# Fitting a minibinder to ribonuclease VapC

This site on ribonuclease VapC, from Actinomycetota, poses a mixed chemical problem. Its helices offer a phenylalanine, leucines and alanines, interspersed with many acidic residues and a few arginines. A binder has to cover the oily parts while compensating any polar groups it takes away from water.

The target sequence is: MPEAVVLDAYAVLAFLDDEPGAEAVAEVLRSGEPWMTLVNLGEVAYIVECERGVEAAEEVWANLRAQERPGGGQAIRWLDVDEVLVRAAAKIKAGGGVSYADSFAAAAARILGCPVMTGDREFAVVEAAGIVVHWLPPPRVDAPVASGPMTG

The starting minibinder, 71 residues long, is: MFRRRGEGDDVEINLRFLDELRRLDAEEGLSPATIARYRAFYRNFMKELHARGLSATPDEFLAAFRAWRRQ

Predicted starting complex, target first:
């Protein structure tokens, strides 16, 4: 399994909310090489803001951006939102079936040559296009998951 | 009150909880039902914390979990 992995908003929220797959995300944060883009951080932030308010969103932002983890885990690495990434994301978006925010996570995975970790089903479209997906399990079945209106 | 002190770290709380769960499982052999009950505690703790606009440190969370578990 490659050491580097891109986390999308679904993965981060599953981790924060202790949904199925939280342990896989935690393992990446402990000893893997987690990557994100600021576009996908923005998606986490607006979902948290909608659910918990702006101060909560700012705290989550700071925690995810932290360059050191007190428990010795791995800081998230950030792929710059530059012209290379934007053009790659636009190309993926033009292929259809995936949101623009998800296109950034997929583009980051393509540029880095690593999987994207997600449970968001729309990534099946990008998997068919050759981007490796590390699938998280589906949400708990006894009640719909209400963490974030934009799951995935 | 909806302000946070800036000392909270939800990422670290989750990581520390999962480490504690792993440790307890290795030491005691937790049943799936017990694991589910502990995970429900974590989710309820975080939900209540967030509903009141509060934050906690990882040490504060672990202290609360351990105290609850002893009941």
């Amino acid at each position: 399994m490659p050491e580097a992995v891109v986390l999308d908003a679904y993965a981060v929220l599953a981790f924060l909310d202790d949904e199925p797959g939280a342990e896989a995300v935690a393992e990446v944060l402990r000893s893997g090489e987690p990557w994100m883009t600021l576009v996908n951080l923005g998606e986490v932030a607006y979902i948290v803001e909608c659910e918990r308010g702006v101060e909560a969103a700012e705290e989550v932002w700071a925690n995810l951006r932290a360059q050191e983890r007190p428990g010795g885990g791995q800081a998230i690495r950030w792929l710059d939102v530059d012209e290379v990434l934007v053009r790659a994301a636009a190309k993926i978006k033009a292929g259809g079936g995936v949101s623009y925010a998800d296109s950034f996570a997929a583009a980051a995975a393509r540029i880095l040559g690593c999987p994207v970790m997600t449970g968001d089903r729309e990534f099946a479209v990008v998997e068919a296009a050759g981007i490796v997906v590390h699938w998280l399990p589906p949400p708990r079945v006894d009640a719909p998951v209400a963490s974030g209106p934009m799951t995935g | 009150m909806f302000r946070r002190r800036g000392e909270g770290d939800d990422v670290e709380i989750n990581l520390r909880f999962l480490d504690e769960l792993r440790r307890l499982d290795a030491e005691e052999g937790l049943s799936p039902a017990t694991i589910a009950r502990y995970r429900a505690f974590y989710r309820n703790f975080m939900k209540e914390l967030h509903a009141r606009g509060l934050s906690a440190t990882p040490d504060e969370f672990l202290a609360a979990f351990r105290a609850w578990r002893r009941q």

All structures and outcomes here are computed, and none comes from a binding measurement.

At the start, the binder's first helix lays V11 and L15 against target F15, while binder D10 and D19 form salt bridges with target R52 and R30. From the second helix, R39 and R43 both pair with target D18. Each design modifies the best one so far, called the reference, and is compared with it.

## Design 1: N14R

With N14R in the first helix, the design ranks about the same, and the reference stays. The asparagine rests on target F15 and hydrogen-bonds to its backbone. Arginine keeps both interactions and adds a salt bridge to target D18. The cost of desolvating and ordering a long, charged side chain may cancel that gain.

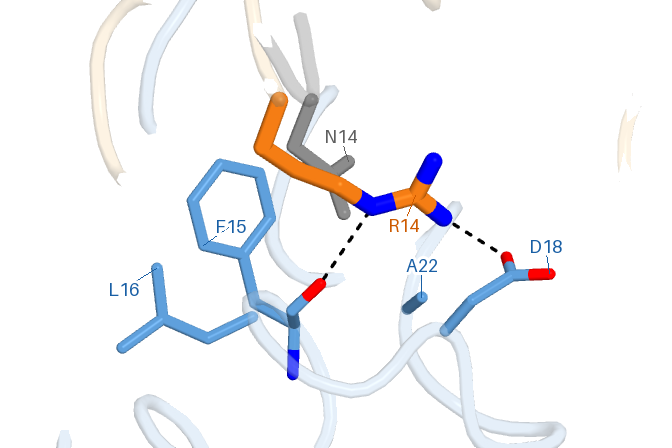
N14R beside target F15, L16, D18 and A22, with the old side chain gray, the new one orange and target residues blue. Throughout, dashed lines are the polar contacts of just the one model drawn; the text counts only contacts that most of the models share.

## Design 2: E12T

E12T, also in the first helix, leaves predicted affinity essentially level and is not kept. The glutamate lies against target P70, whereas threonine finds no lasting partner. Binder L15 also loses contact with target R30, and binder Y42 loses its hydrogen bond to the backbone of target L16, apparently at little net cost.

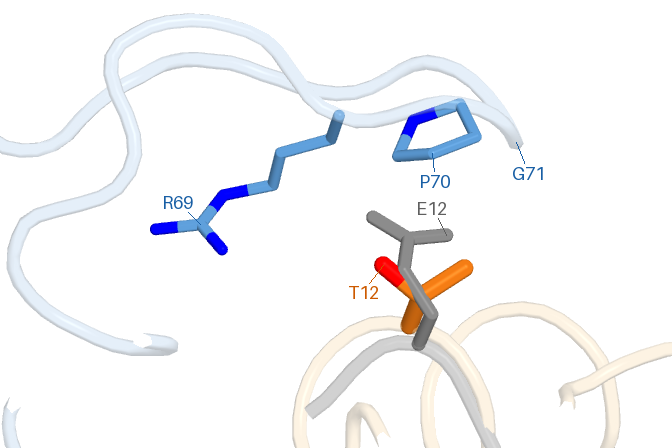
E12T near target R69, P70 and G71.

## Design 3: F2I and G8E

Substituting F2I and G8E in the binder's opening loop makes the design rank worse. F2 has no steady hold on the target, and G8 only grazes target E59 and N63. The variant cannot be placed reliably. A glutamate might repel E59 or restrict a turn that glycine allows, but its effect is inseparable from that of F2I.

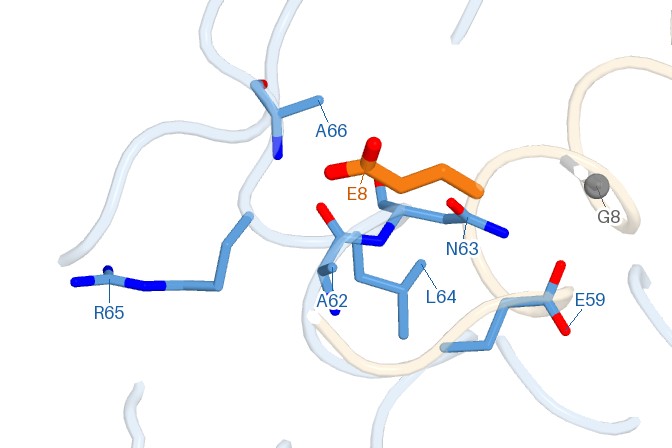
G8E laid onto the reference pose, near target E59, N63 and L64.

## Design 4: R43N

R43N changes the second helix, and predicted affinity falls. The arginine packs against target D18 and forms a salt bridge with it. Asparagine is neutral and much shorter, so losing that pairing is a likely cause, although the variant's position is too uncertain to confirm it.

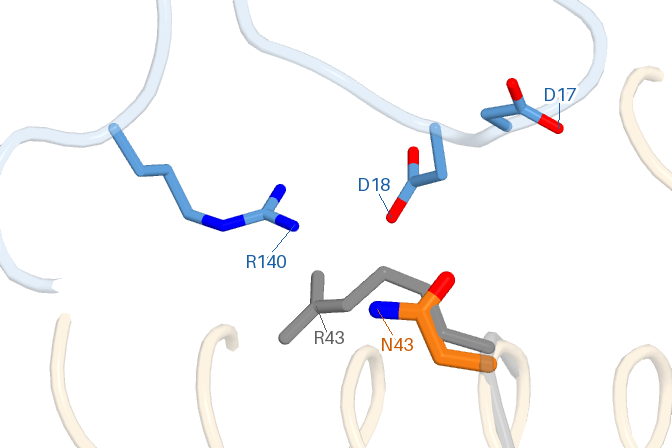
R43N overlaid on the reference pose, with target D17, D18 and R140.

## Design 5: L15Q

The first-helix substitution L15Q ranks worse. Leucine sits against target F15, A26, L29 and R30, a largely nonpolar patch. No dependable binding arrangement emerges for glutamine, whose amide would probably have to shed water there without finding good replacement hydrogen bonds.

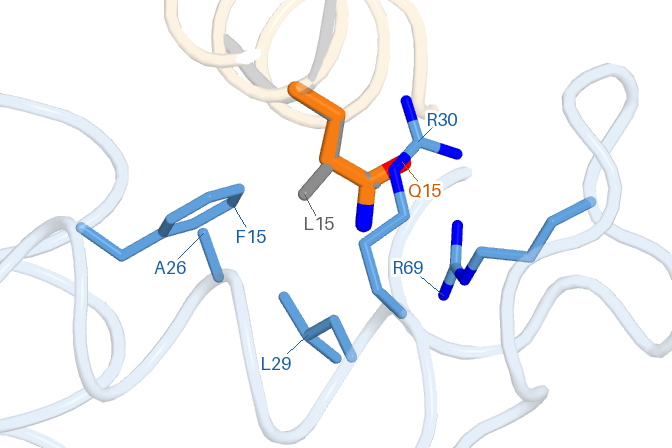
L15Q placed on the reference pose, among target F15, A26, L29 and R30.

## Design 6: F45L

With F45L in the second helix, predicted affinity rises, and this design becomes the reference. Neither side chain makes steady contact with the target. Elsewhere, binder E12 gains a hydrogen bond to the backbone of target G71, while binder L15 loses contact with target R30. A change in the binder's own packing is possible, but the contacts do not clearly explain the improvement.

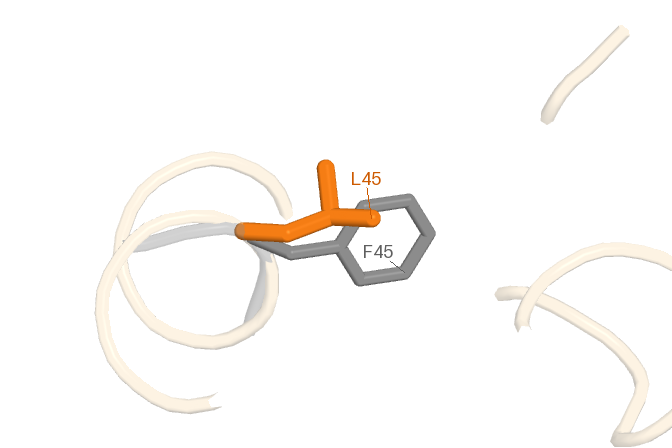
F45L, with no target residue close enough to be drawn.

## Design 7: E7P and R22M

Combining E7P in the opening loop with R22M in the first helix ranks far worse. Binder E7 scarcely meets target E59, while R22 forms a salt bridge with target E27 despite lying near the like charge of target R30. The variant has no trustworthy pose. Methionine removes both the attraction and the repulsion, and proline constrains the backbone, so either substitution could be responsible.

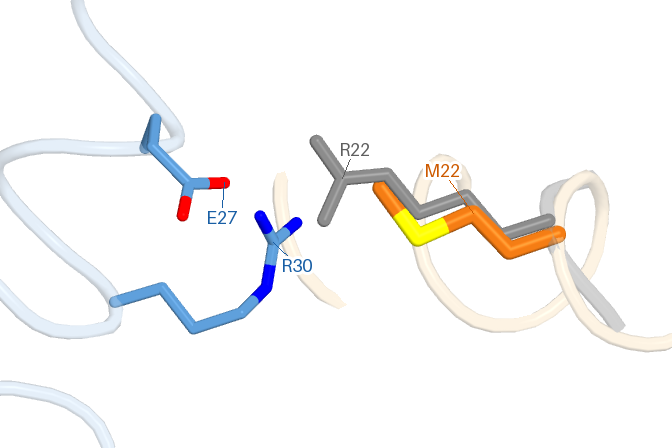
R22M superimposed on the reference pose, beside target E27 and R30.

## Design 8: R39Y and S55R

When R39Y in the second helix joins S55R in the following loop, predicted affinity falls sharply. Binder R39 bridges two target carboxylates, D18 and E23, whereas S55 only brushes target E59. The new contacts cannot be read with confidence. Tyrosine's lack of positive charge is a plausible cause, though neither substitution is tested alone.

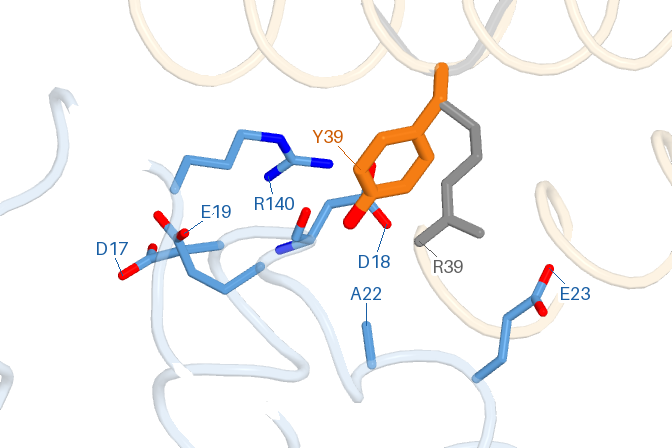
R39Y laid onto the reference pose, near target D18, A22 and E23.

## Design 9: E12D

E12D shortens a first-helix side chain by one carbon, and the design ranks far worse. The glutamate touches target P70 and hydrogen-bonds to the backbone of target G71, while the aspartate variant lacks a well-defined pose. Lost contacts alone are a weak explanation, since threonine is tolerated in the starting design. Aspartate may instead hold its charge in an awkward place or destabilize the helix.

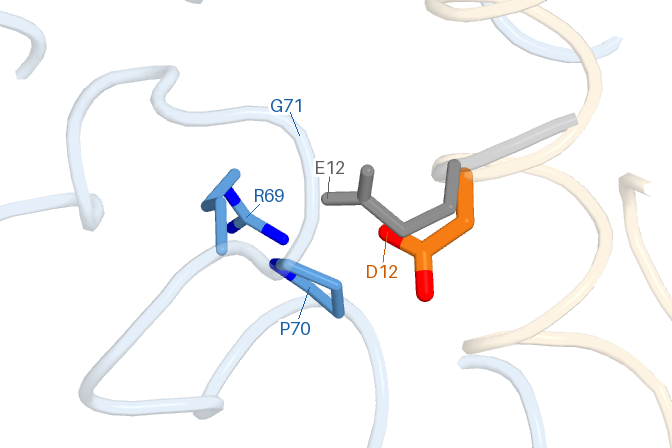
E12D overlaid on the reference pose, with target R69, P70 and G71.

## Design 10: L15F

Predicted affinity falls with L15F. In this reference, the binder's leucine nestles against target F15 and A26. Phenylalanine is also hydrophobic, yet its variant cannot be positioned with confidence. Together with L15Q, this suggests that the patch selects for shape as well as nonpolar character.

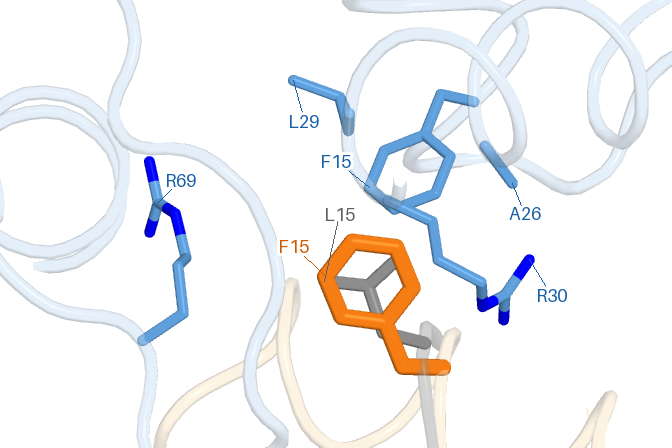
Binder L15F among target F15, A26, L29 and R30.

## Design 11: D19Q

The design carrying D19Q in the first helix ranks far worse. Aspartate forms a salt bridge with target R30, and its replacement leaves the binding geometry unresolved. Glutamine can hydrogen-bond but cannot balance arginine's charge, so the result points to an important ion pair.

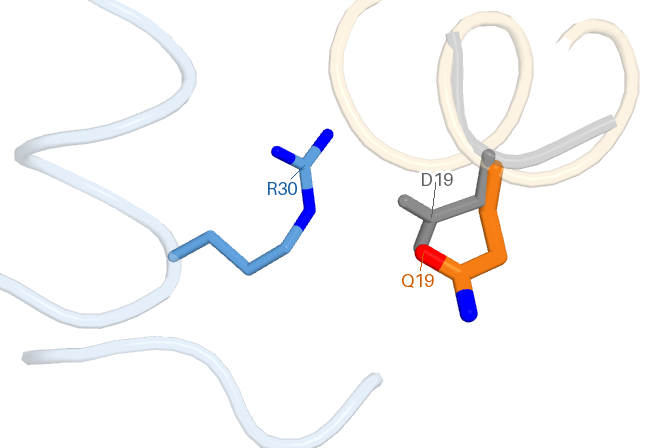
D19Q placed on the reference pose, next to target R30.

## Design 12: D9N and N44A

Together, D9N in the opening loop and N44A in the second helix rank better, and both join F45L in the reference. Binder D9 packs against target N63, which the new asparagine touches only lightly. Position 44 has no steady target contact before or after, and binder E12 loses its hydrogen bond to target G71.

These contacts do not account for the gain. D9N removes a negative charge near an acidic surface, and alanine favors helices more than asparagine does, so either or both may help.

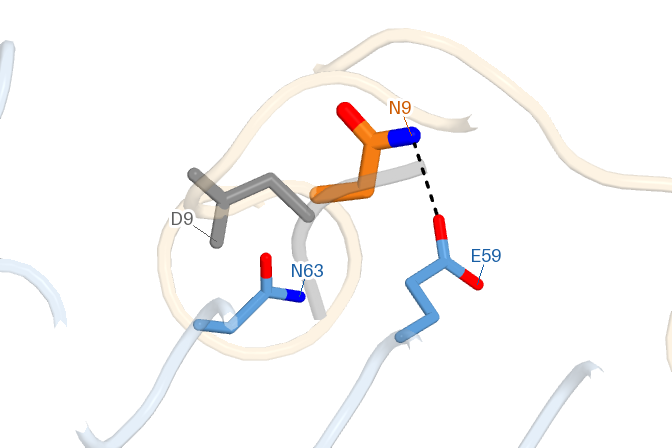
D9N near target E59 and N63.

## Design 13: L15F

On the updated reference, L15F ranks far worse. The leucine here contacts target F15, A26 and L29, and phenylalanine again yields no reliable placement. Losses in two backgrounds strengthen the inference that a rigid aromatic ring fits this patch poorly.

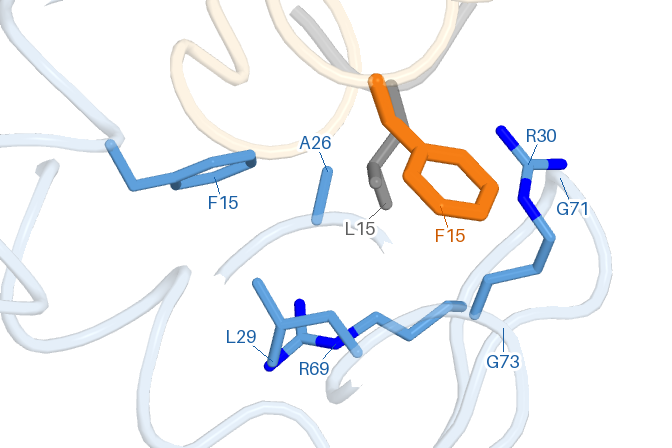
Binder L15F with target F15, A26, L29, R30 and R69.

## Design 14: E12D and S55E

Pairing E12D with the loop substitution S55E makes predicted affinity fall steeply. Binder E12 now forms a salt bridge with target R69 and rests on P70, while binder S55 skims target E59. The variant's own contacts are uncertain. E12D is damaging alone in Design 9 and may suffice here, though another acid near E59 could add repulsion.

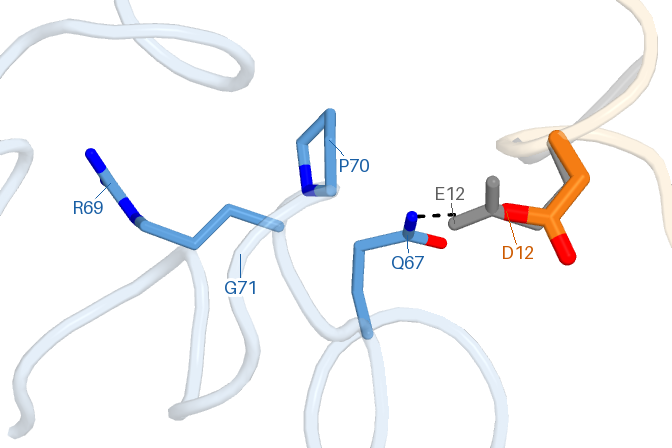
E12D near target Q67, R69, P70 and G71.

## Design 15: N14Q

N14Q lengthens a first-helix side chain by one carbon, and the design ranks far better, becoming the reference. Glutamine preserves asparagine's packing on target F15 and the hydrogen bond to its backbone, and adds a hydrogen bond to target D18. Arginine also reaches D18 in Design 1, on an earlier reference, without benefit. Reach alone therefore seems insufficient, and the neutral amide may link the two residues with better geometry or a smaller desolvation cost.

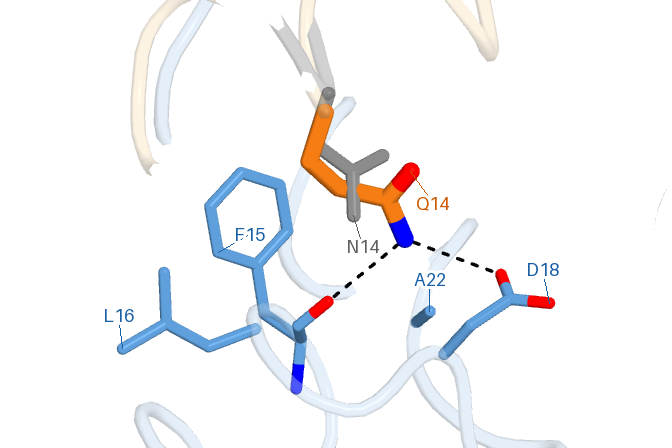
N14Q beside target F15, L16, D18 and A22.

## Design 16: F41Y

F41Y in the second helix leaves the ranking about where it is, so the reference stands. Phenylalanine lies against target P149, while tyrosine makes no persistent target contact. That contact seems to contribute little.

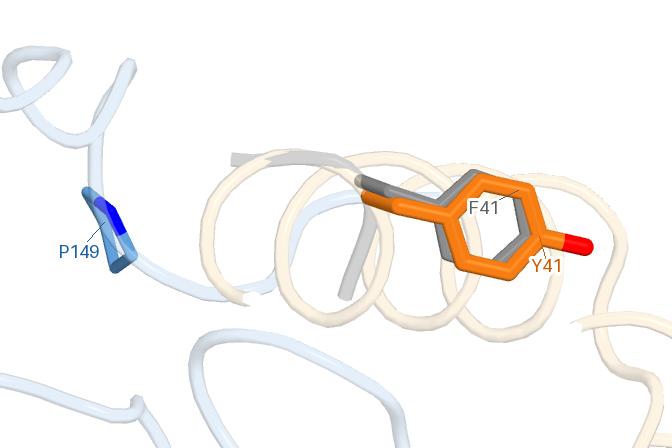
F41Y near target P149.

## What this target wants from a binder

The best design overall is Design 15, which carries D9N, N14Q, N44A and F45L. It ranks far better than the start, and its interface is predicted with confidence.

Its sequence is: MFRRRGEGNDVEIQLRFLDELRRLDAEEGLSPATIARYRAFYRALMKELHARGLSATPDEFLAAFRAWRRQ

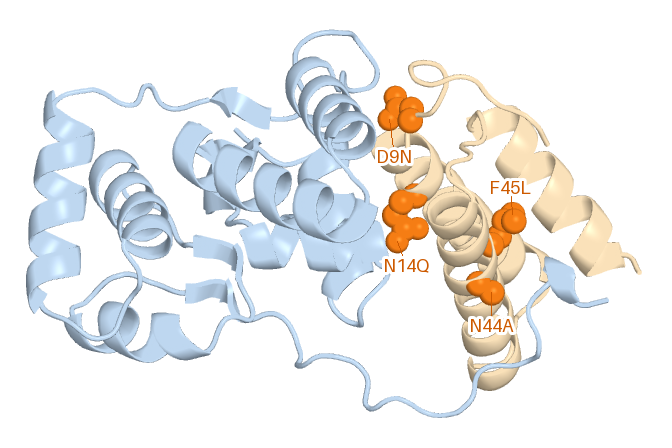
The final complex, with the target pale blue, the binder pale orange and side chains that differ from the start as orange spheres.

The predictions favor a compact hydrophobic center, with binder V11 and L15 against target F15. Position 15 prefers leucine to both the polar and the aromatic alternative. Beside it, glutamine at position 14 links the backbone of target F15 to target D18 and gives the largest predicted gain.

Around that center, the models favor complementary charges: aspartate at binder position 19 for target R30, and arginine at 43 for target D18. Binder R22 and R39 also look worth keeping for target E27 and D18, although that evidence comes from double substitutions. Binder D10, Y42 and H50 make further polar contacts but, like V11, are untested.

Away from the main contacts, leucine at 45 is favored, as is the combination of asparagine at 9 and alanine at 44. The predictions argue against neutralizing the salt bridges at 19 and 43, placing glutamine or phenylalanine at 15, or putting aspartate at 12, however conservative that last substitution looks.